The surface this nanobody covers on bacterial serine acetyltransferase is made mostly of loops, with a little strand alongside. Every gain or loss in binding described here, like every structure, comes from a model's assessment of the interface rather than from measurement.

Target sequence: MNWLNIYKEDLIRYNGHCNVFIRIWLFLYRKCCYENSSIFKVFYKIAFRLWSDRRGLEISTANPIGGGIYLGHAYNITINPNTRIGRNCNIHKGVVIGQENRGVRKGVPTIGNEVWIGINAAIVGNITIGDDVLIAPNTYVNRDIPSHSVVYGNPCIIKHRDCATEDYVSNKI

Starting nanobody: QLQLVESGGGLVQAGGSMRLSCAASRNTYDYTVGWHRQAPGKQRELVAKILNEIPNYADSVKGRFTISRDNTKNTVYLQMNSLKVEDTAVYYCAATDTTEDEDYWGQGTQVTVSS

Predicted complex (target, then binder):
Amino acid sequence: MNWLNIYKEDLIRYNGHCNVFIRIWLFLYRKCCYENSSIFKVFYKIAFRLWSDRRGLEISTANPIGGGIYLGHAYNITINPNTRIGRNCNIHKGVVIGQENRGVRKGVPTIGNEVWIGINAAIVGNITIGDDVLIAPNTYVNRDIPSHSVVYGNPCIIKHRDCATEDYVSNKI
Amino acid sequence: QLQLVESGGGLVQAGGSMRLSCAASRNTYDYTVGWHRQAPGKQRELVAKILNEIPNYADSVKGRFTISRDNTKNTVYLQMNSLKVEDTAVYYCAATDTTEDEDYWGQGTQVTVSS
Repeated sequence: MNWLNIYKEDLIRYNGHCNVFIRIWLFLYRKCCYENSSIFKVFYKIAFRLWSDRRGLEISTANPIGGGIYLGHAYNITINPNTRIGRNCNIHKGVVIGQENRGVRKGVPTIGNEVWIGINAAIVGNITIGDDVLIAPNTYVNRDIPSHSVVYGNPCIIKHRDCATEDYVSNKI
Repeated sequence: QLQLVESGGGLVQAGGSMRLSCAASRNTYDYTVGWHRQAPGKQRELVAKILNEIPNYADSVKGRFTISRDNTKNTVYLQMNSLKVEDTAVYYCAATDTTEDEDYWGQGTQVTVSS
């Protein structure tokens, strides 16, 4: 699948309501992730960095987020470059996906498909988050989360819920 | 009580293949099930883990080892290909209850890779 098809998948998630800033950001992001030409890649990387800096979007192109990414209230989002994130995910303002430097969870997260990450949630360490997971705003996640879960609090509480992201992750690809 | 029984270990020549099995006494689909190994004089290290259908691998085995599961048999497998002498260790199956953050361990199975 080429980068243009993935960019279109991202736009589907917004159901025609993608503002100009985010539309340009997604275009630059996907172009940088999949562009193989060294001269064009340098140009787009610079443009991507400058555009991202306007809203504090610290999202690396090293490990591309899966198709159909939705950035909600896209300000001040920090994602460790070694993180893996699946398809149809929602990432909102103030979210941090970061590294743990000590102990049994040293490392970075792996995040599945259809994960809705609420405002100011923090996801830290070598943990696995499954598919269809709703992470409430201000939640601190430092442990494995099975698929079909609602997660909230600090320390976080995990509750099973079939179709946990129904009505949250919309216009899925 | 969750019980884990490893099997499939033994002696193999370098470059060869071997498959380890971890049979659980009940469903572990929502557990993190993983393989750890401990070589003589070394610390136990994670080799591979799986939660639901999402695998993760240590860098030292990536591309050579594959973790998988058969939910009908409550069994997790570790397929080890292109084995090296440095893969020689006791391999332990472990399962972590994600809600209780509690670990369960098997007794281990010896894997010996000869040159």

Numbering runs sequentially along each chain, without an antibody scheme. Each step is compared with the baseline, meaning the best design up to that point.

## Step 1: D101W

D101W, in the binder's CDR3, is predicted to impair binding severely. The aspartate forms a salt bridge with the target's R105, whereas the tryptophan variant cannot be placed reliably on the target. Lost charge pairing, the bulky indole or both could be responsible.

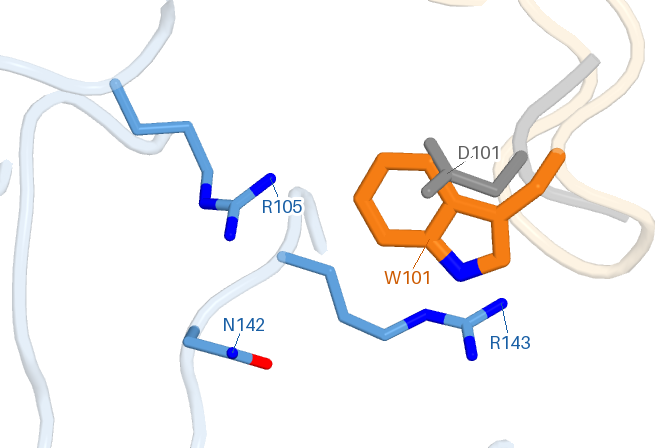
D101W near the target's R105, N142 and R143, with the old side chain in gray, the new one in orange and target residues in blue. Here and below, any dashes link polar atoms that lie close in one sampled model; the discussion ignores those that don't recur across predictions.

## Step 2: N52E

With N52E in CDR2, predicted affinity is lower. The asparagine rests against the target's S147 and hydrogen bonds to its backbone and side chain. Glutamate is longer, charged and has no side-chain donor, so it may not reproduce that arrangement, though its position is uncertain.

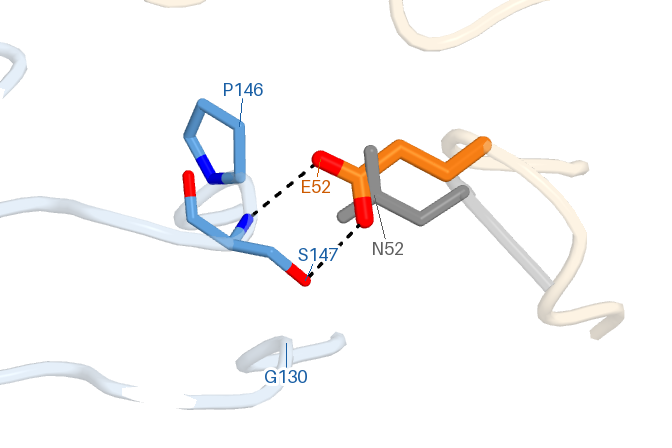
N52E beside the target's G130, P146 and S147.

## Step 3: K49S

The CDR2 mutation K49S is predicted to impair binding. Lysine reaches across to hydrogen bond with the backbone of the target's N126. The variant yields no trustworthy complex, but serine is probably too short to span that gap.

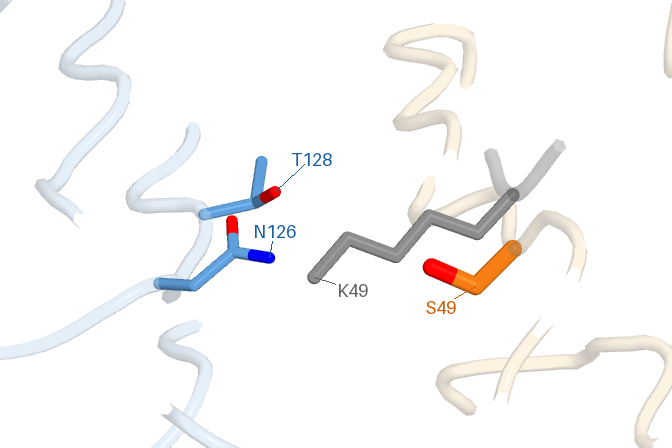
K49S with the target's N126 and T128.

## Step 4: T98Y

Predicted affinity is much lower after T98Y in CDR3. The threonine lies against the target's D144 while its backbone hydrogen bonds to the target's R143. With tyrosine, the binding mode is unresolved. A large ring may keep the loop from approaching closely enough for that backbone bond.

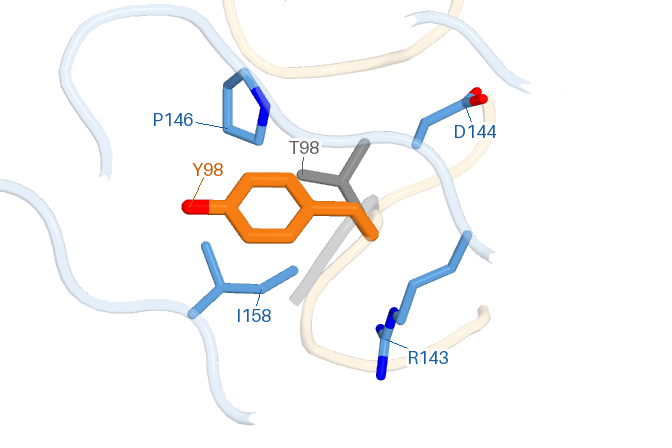
T98Y among the target's R143, D144, P146 and I158.

## Step 5: D30S and T98I

Together, D30S in CDR1 and T98I in CDR3 are predicted to impair binding greatly. In the baseline, D30 leans on the target's P146 and T98 on its D144. The variant's contacts cannot be read with confidence. Isoleucine may be too large or greasy beside an aspartate, but neither mutation is tested alone.

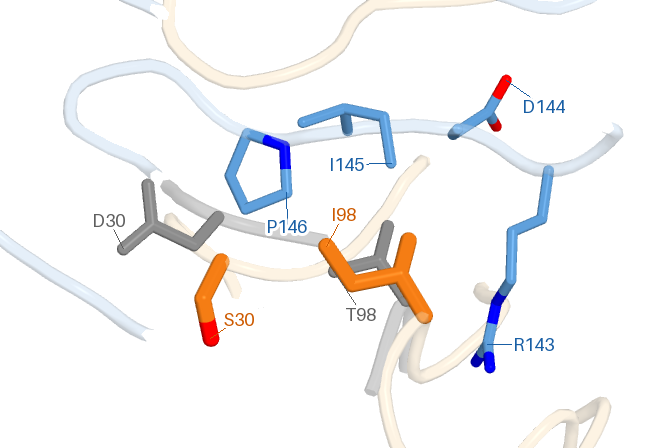
D30S and T98I along the target's R143 to P146.

## Step 6: K49N and T98Y

Pairing K49N with T98Y gives a far lower predicted affinity. It replaces both the lysine that bonds to the target's N126 and the threonine beside its D144, and no dependable pose emerges. T98Y does similar damage alone, so this says little about asparagine at 49.

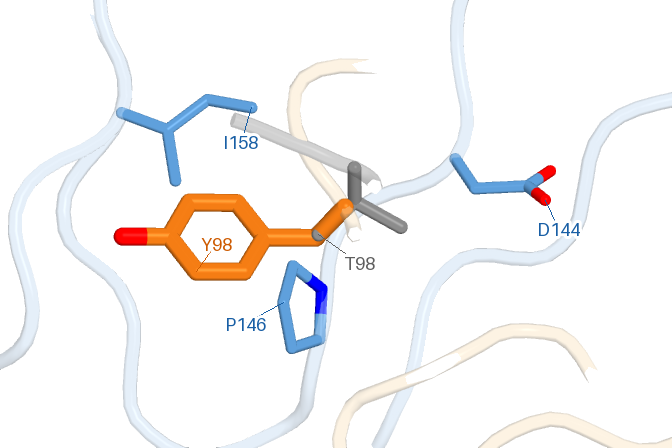
T98Y next to the target's D144, P146 and I158.

## Step 7: N52Q

N52Q is predicted to impair binding. Glutamine retains the amide that asparagine presents to the target's S147, yet the model cannot settle on a complex. Since glutamate also fares poorly, the extra methylene is a likelier common cause than charge.

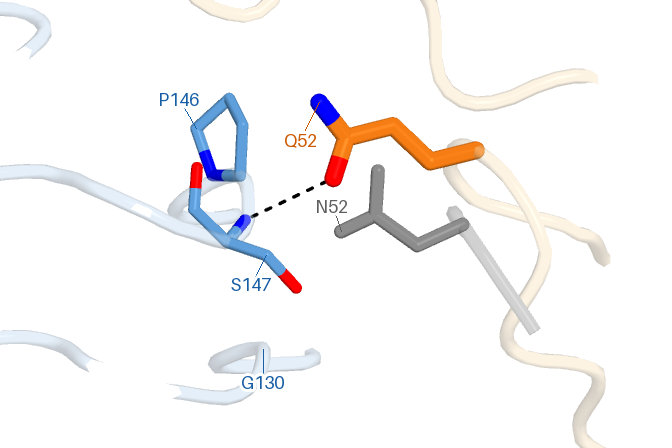
N52Q beside the target's G130, P146 and S147.

## Step 8: I54F and N56K

The CDR2 pair I54F and N56K is predicted to improve binding, and both mutations enter the baseline. Phenylalanine covers the target's T128 and G130, as isoleucine does. At 56, asparagine hydrogen bonds to the target's T110 and T128. Lysine keeps the T110 bond and trades T128 for N126 and the backbones of V108 and I127.

A long side chain ending in an ammonium group suits loops with free carbonyls, which may explain the gain, although the new ring could contribute too.

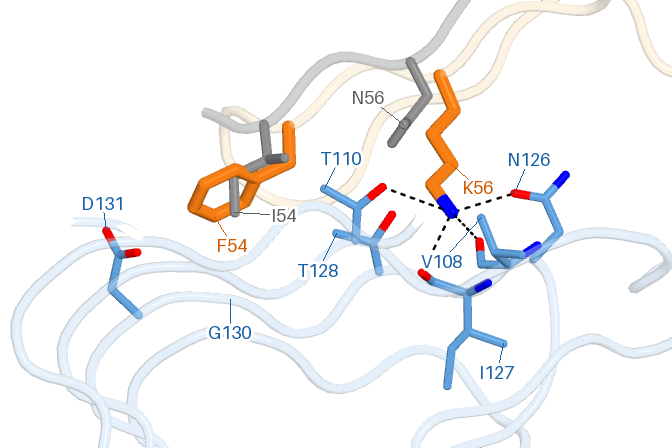
I54F and N56K with the target's V108, T110, N126, I127, T128 and G130.

## Step 9: N52Y

On the new baseline, N52Y leaves predicted affinity much lower. Here the asparagine touches the target's P146 and still hydrogen bonds to S147. Tyrosine gives no reliable placement and, like the other longer side chains, probably overfills this spot.

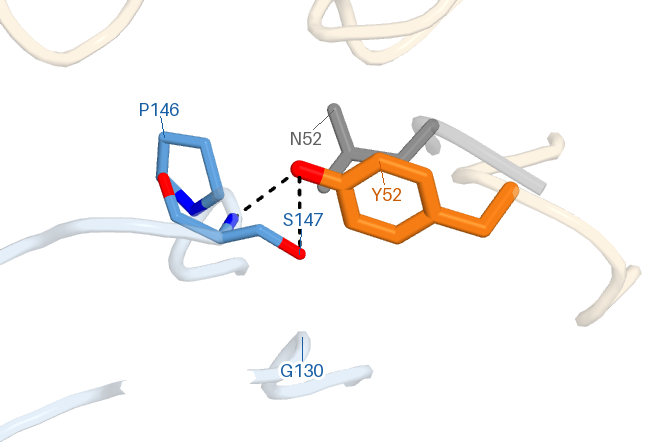
N52Y beside the target's G130, P146 and S147.

## Step 10: F54Y

Predicted affinity is higher with F54Y, which is carried forward. The ring stays on the target's T128 and G130, now also contacts G112 and D131, and gains a hydrogen bond to D131. Elsewhere, the binder's N52 loses touch with the target's P146.

The only chemical addition is a hydroxyl, so the D131 bond is a plausible source of the gain. Glycines leave room for a flat ring, and an aspartate makes a good acceptor at its tip.

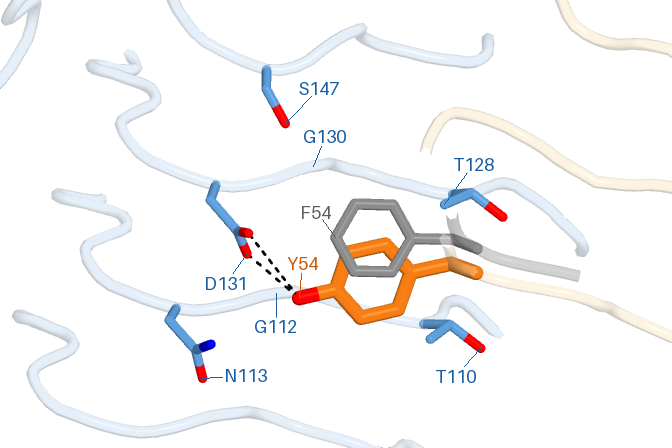
F54Y with the target's G112, T128, G130 and D131.

## Step 11: K56T and T98V

Combining K56T with T98V is predicted to impair binding. The lysine's hydrogen bond network and its packing against the target's T110 and I127 disappear, with threonine only grazing N126 and T128. At 98, the baseline threonine sits on the target's D144 and bonds to its backbone, whereas valine contacts P146 and I158. Lost polar contacts at either site could account for the drop.

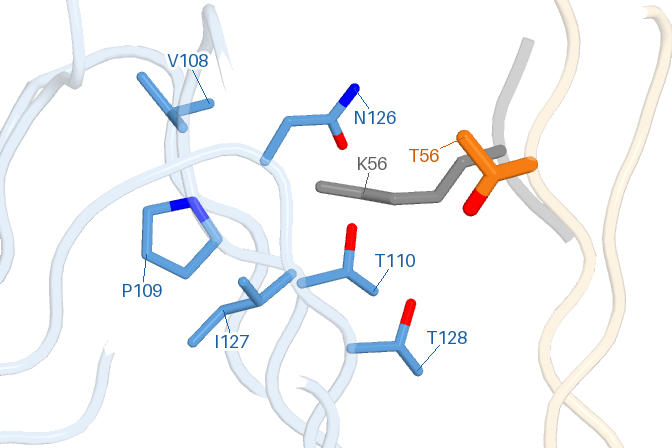
K56T facing the target's V108 to T110 and N126 to T128.

## Step 12: L51Y

For L51Y in CDR2, predicted affinity is far lower. Leucine nestles among the target's T128, D144, I145 and P146. The tyrosine variant has no well-defined pose, and its longer, rigid ring may simply not fit between these loops.

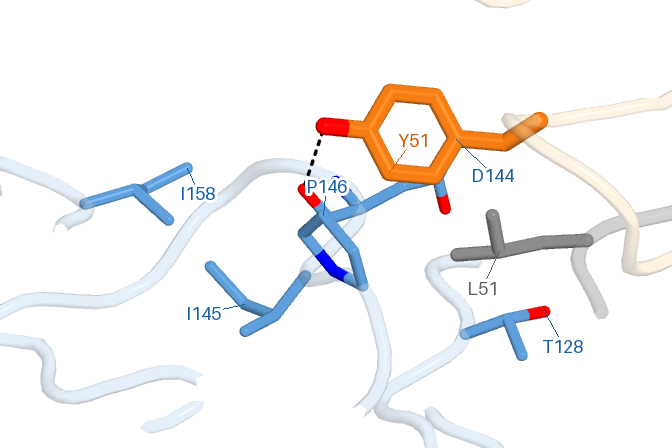
L51Y among the target's T128, D144, I145 and P146.

## Step 13: K56L

K56L is predicted to impair binding sharply. Leucine merely brushes the target's N126 and T128, leaving none of lysine's hydrogen bonds to V108, T110, N126 and I127. As a single mutation, this isolates position 56 and suggests that hydrocarbon bulk cannot replace a long reach and a polar tip.

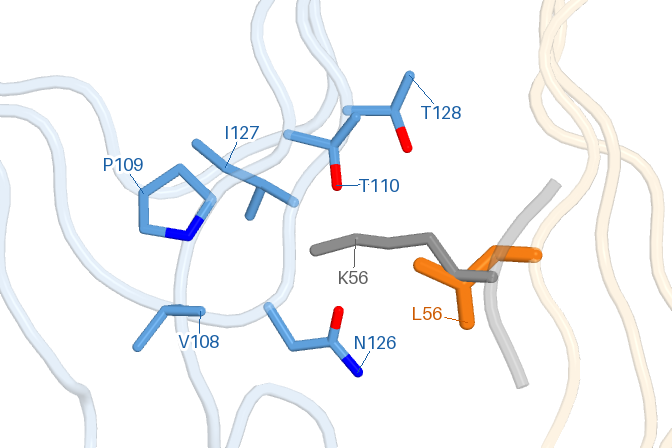
K56L facing the target's V108 to T110 and N126 to T128.

## Step 14: K49L and L51T

With K49L and L51T together, predicted affinity is much lower. In this baseline, K49 forms a salt bridge with the target's D144 as well as bonding to the N126 backbone, and L51 packs close by. The variant's geometry is uncertain. Leucine cannot supply the charge and threonine offers less nonpolar surface, so either may be at fault.

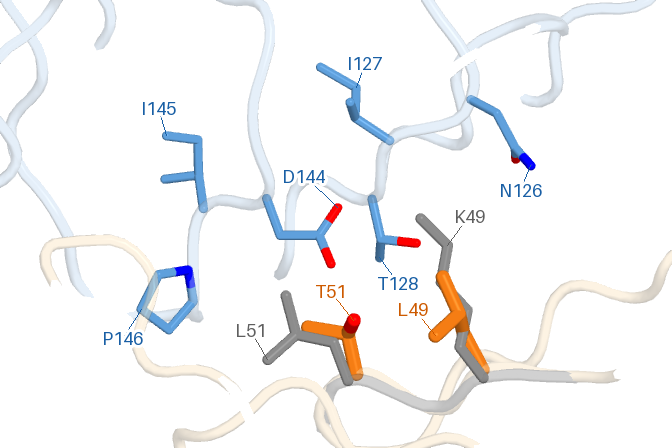
K49L and L51T laid onto the baseline's pose, near the target's N126, T128, D144 and P146.

## Step 15: Y54N and K56L

Y54N plus K56L is predicted to impair binding heavily. The pair removes the ring that reaches the target's D131 and the amine that engages the loops around its T110 and N126, and no convincing complex remains. K56L is very costly alone, so the share due to Y54N cannot be judged here.

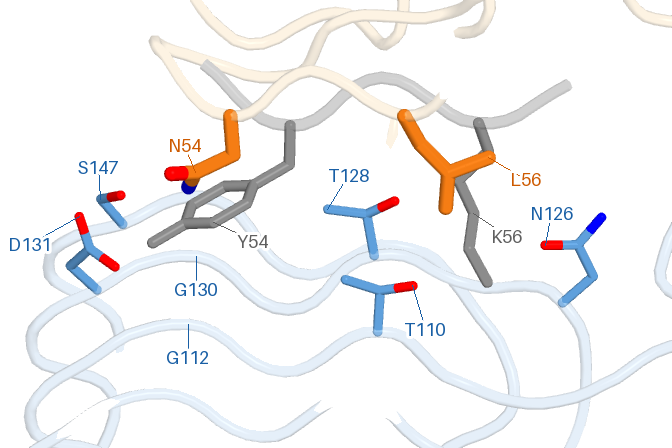
Y54N and K56L with the target's T110, G112, N126, T128, G130 and D131.

## Step 16: K49R and T98S

K49R with T98S gives a higher predicted affinity, and the pair joins the baseline. Arginine keeps lysine's bond to the target's N126 backbone and its salt bridge with D144. Serine gives up threonine's packing on D144 but keeps the bond to that residue's backbone, while its own backbone bonds to the target's R143. In addition, the binder's N52 now packs against S147, and its K56 stops packing against T110.

A smaller residue may let CDR3 sit more comfortably, or arginine may bridge its partners with better geometry. The contacts do not separate these possibilities.

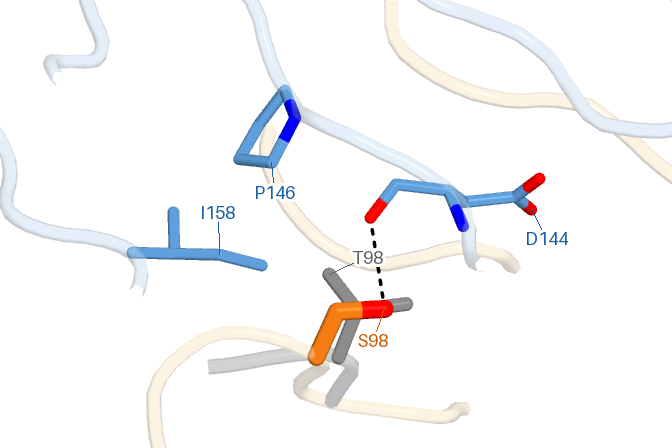
T98S next to the target's D144, P146 and I158.

## Step 17: L51D and Y54A

The combination of L51D and Y54A is predicted to impair binding severely. Leucine's contacts include the target's D144, which an aspartate would probably repel, and alanine cannot cover G112 and G130 or reach D131 as tyrosine does. Both explanations are tentative, since the mutations come together and the variant cannot be positioned confidently.

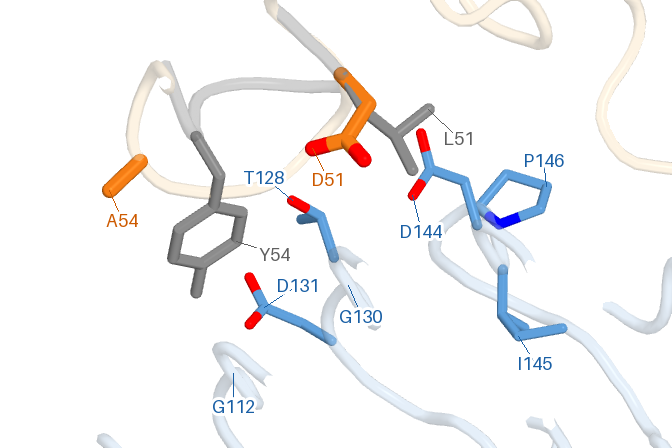
L51D and Y54A laid onto the baseline's pose, near the target's G112, T128, G130, D131, D144 and P146.

## Step 18: Y54N

Predicted affinity is far lower with Y54N alone. Asparagine still touches the target's T128 but loses G112, G130 and D131, including the hydrogen bond. The binder's T99 also slips off the target's I158. A polar group apparently does not suffice here without a ring to carry it across the surface.

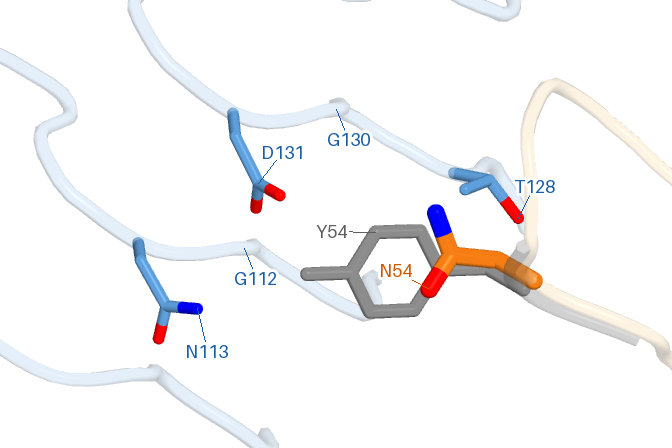
Y54N with the target's G112, N113, T128, G130 and D131.

## What the predictions favor

The best design is the one from step 16, with a much higher predicted affinity than the start. It carries K49R, I54Y, N56K and T98S.

Final sequence: QLQLVESGGGLVQAGGSMRLSCAASRNTYDYTVGWHRQAPGKQRELVARILNEYPKYADSVKGRFTISRDNTKNTVYLQMNSLKVEDTAVYYCAATDSTEDEDYWGQGTQVTVSS

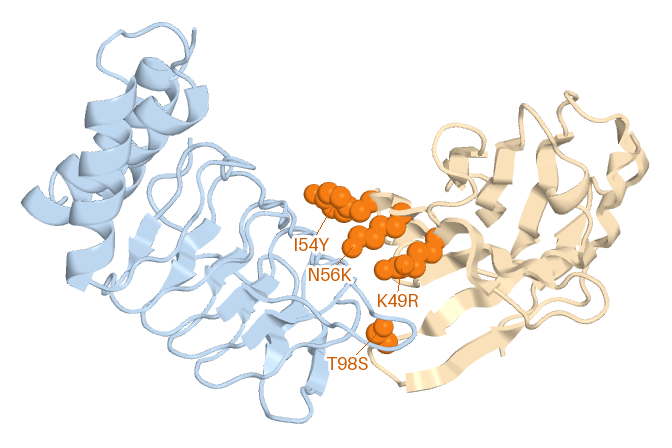
The whole final complex, with the target in pale blue, the binder in pale orange and side chains that differ from the start as orange spheres.

CDR2 carries most of the modelled interface. The predictions favor tyrosine at 54, lying over the target's G112 and G130 and bonding to D131, and lysine at 56, donating hydrogen bonds to the loop backbones. Position 49 suits a long cation bridging the target's N126 and D144. Leucine at 51 and asparagine at 52 are preferred to every alternative tried.

Around that core, the binder's D30 and T32 meet the target's P146 and D144, respectively, and the favored designs have a small hydroxyl residue at 98, beside the target's R143 and D144. Aspartate is preferred to tryptophan at 101, although its salt bridge is absent from the final model.

The predictions argue against tyrosine at 51 or 98, longer side chains at 52, and short or purely nonpolar replacements at 49, 54 and 56. They favor compact residues where the loops appear to come close, and long hydrogen bond donors where there is a gap to cross.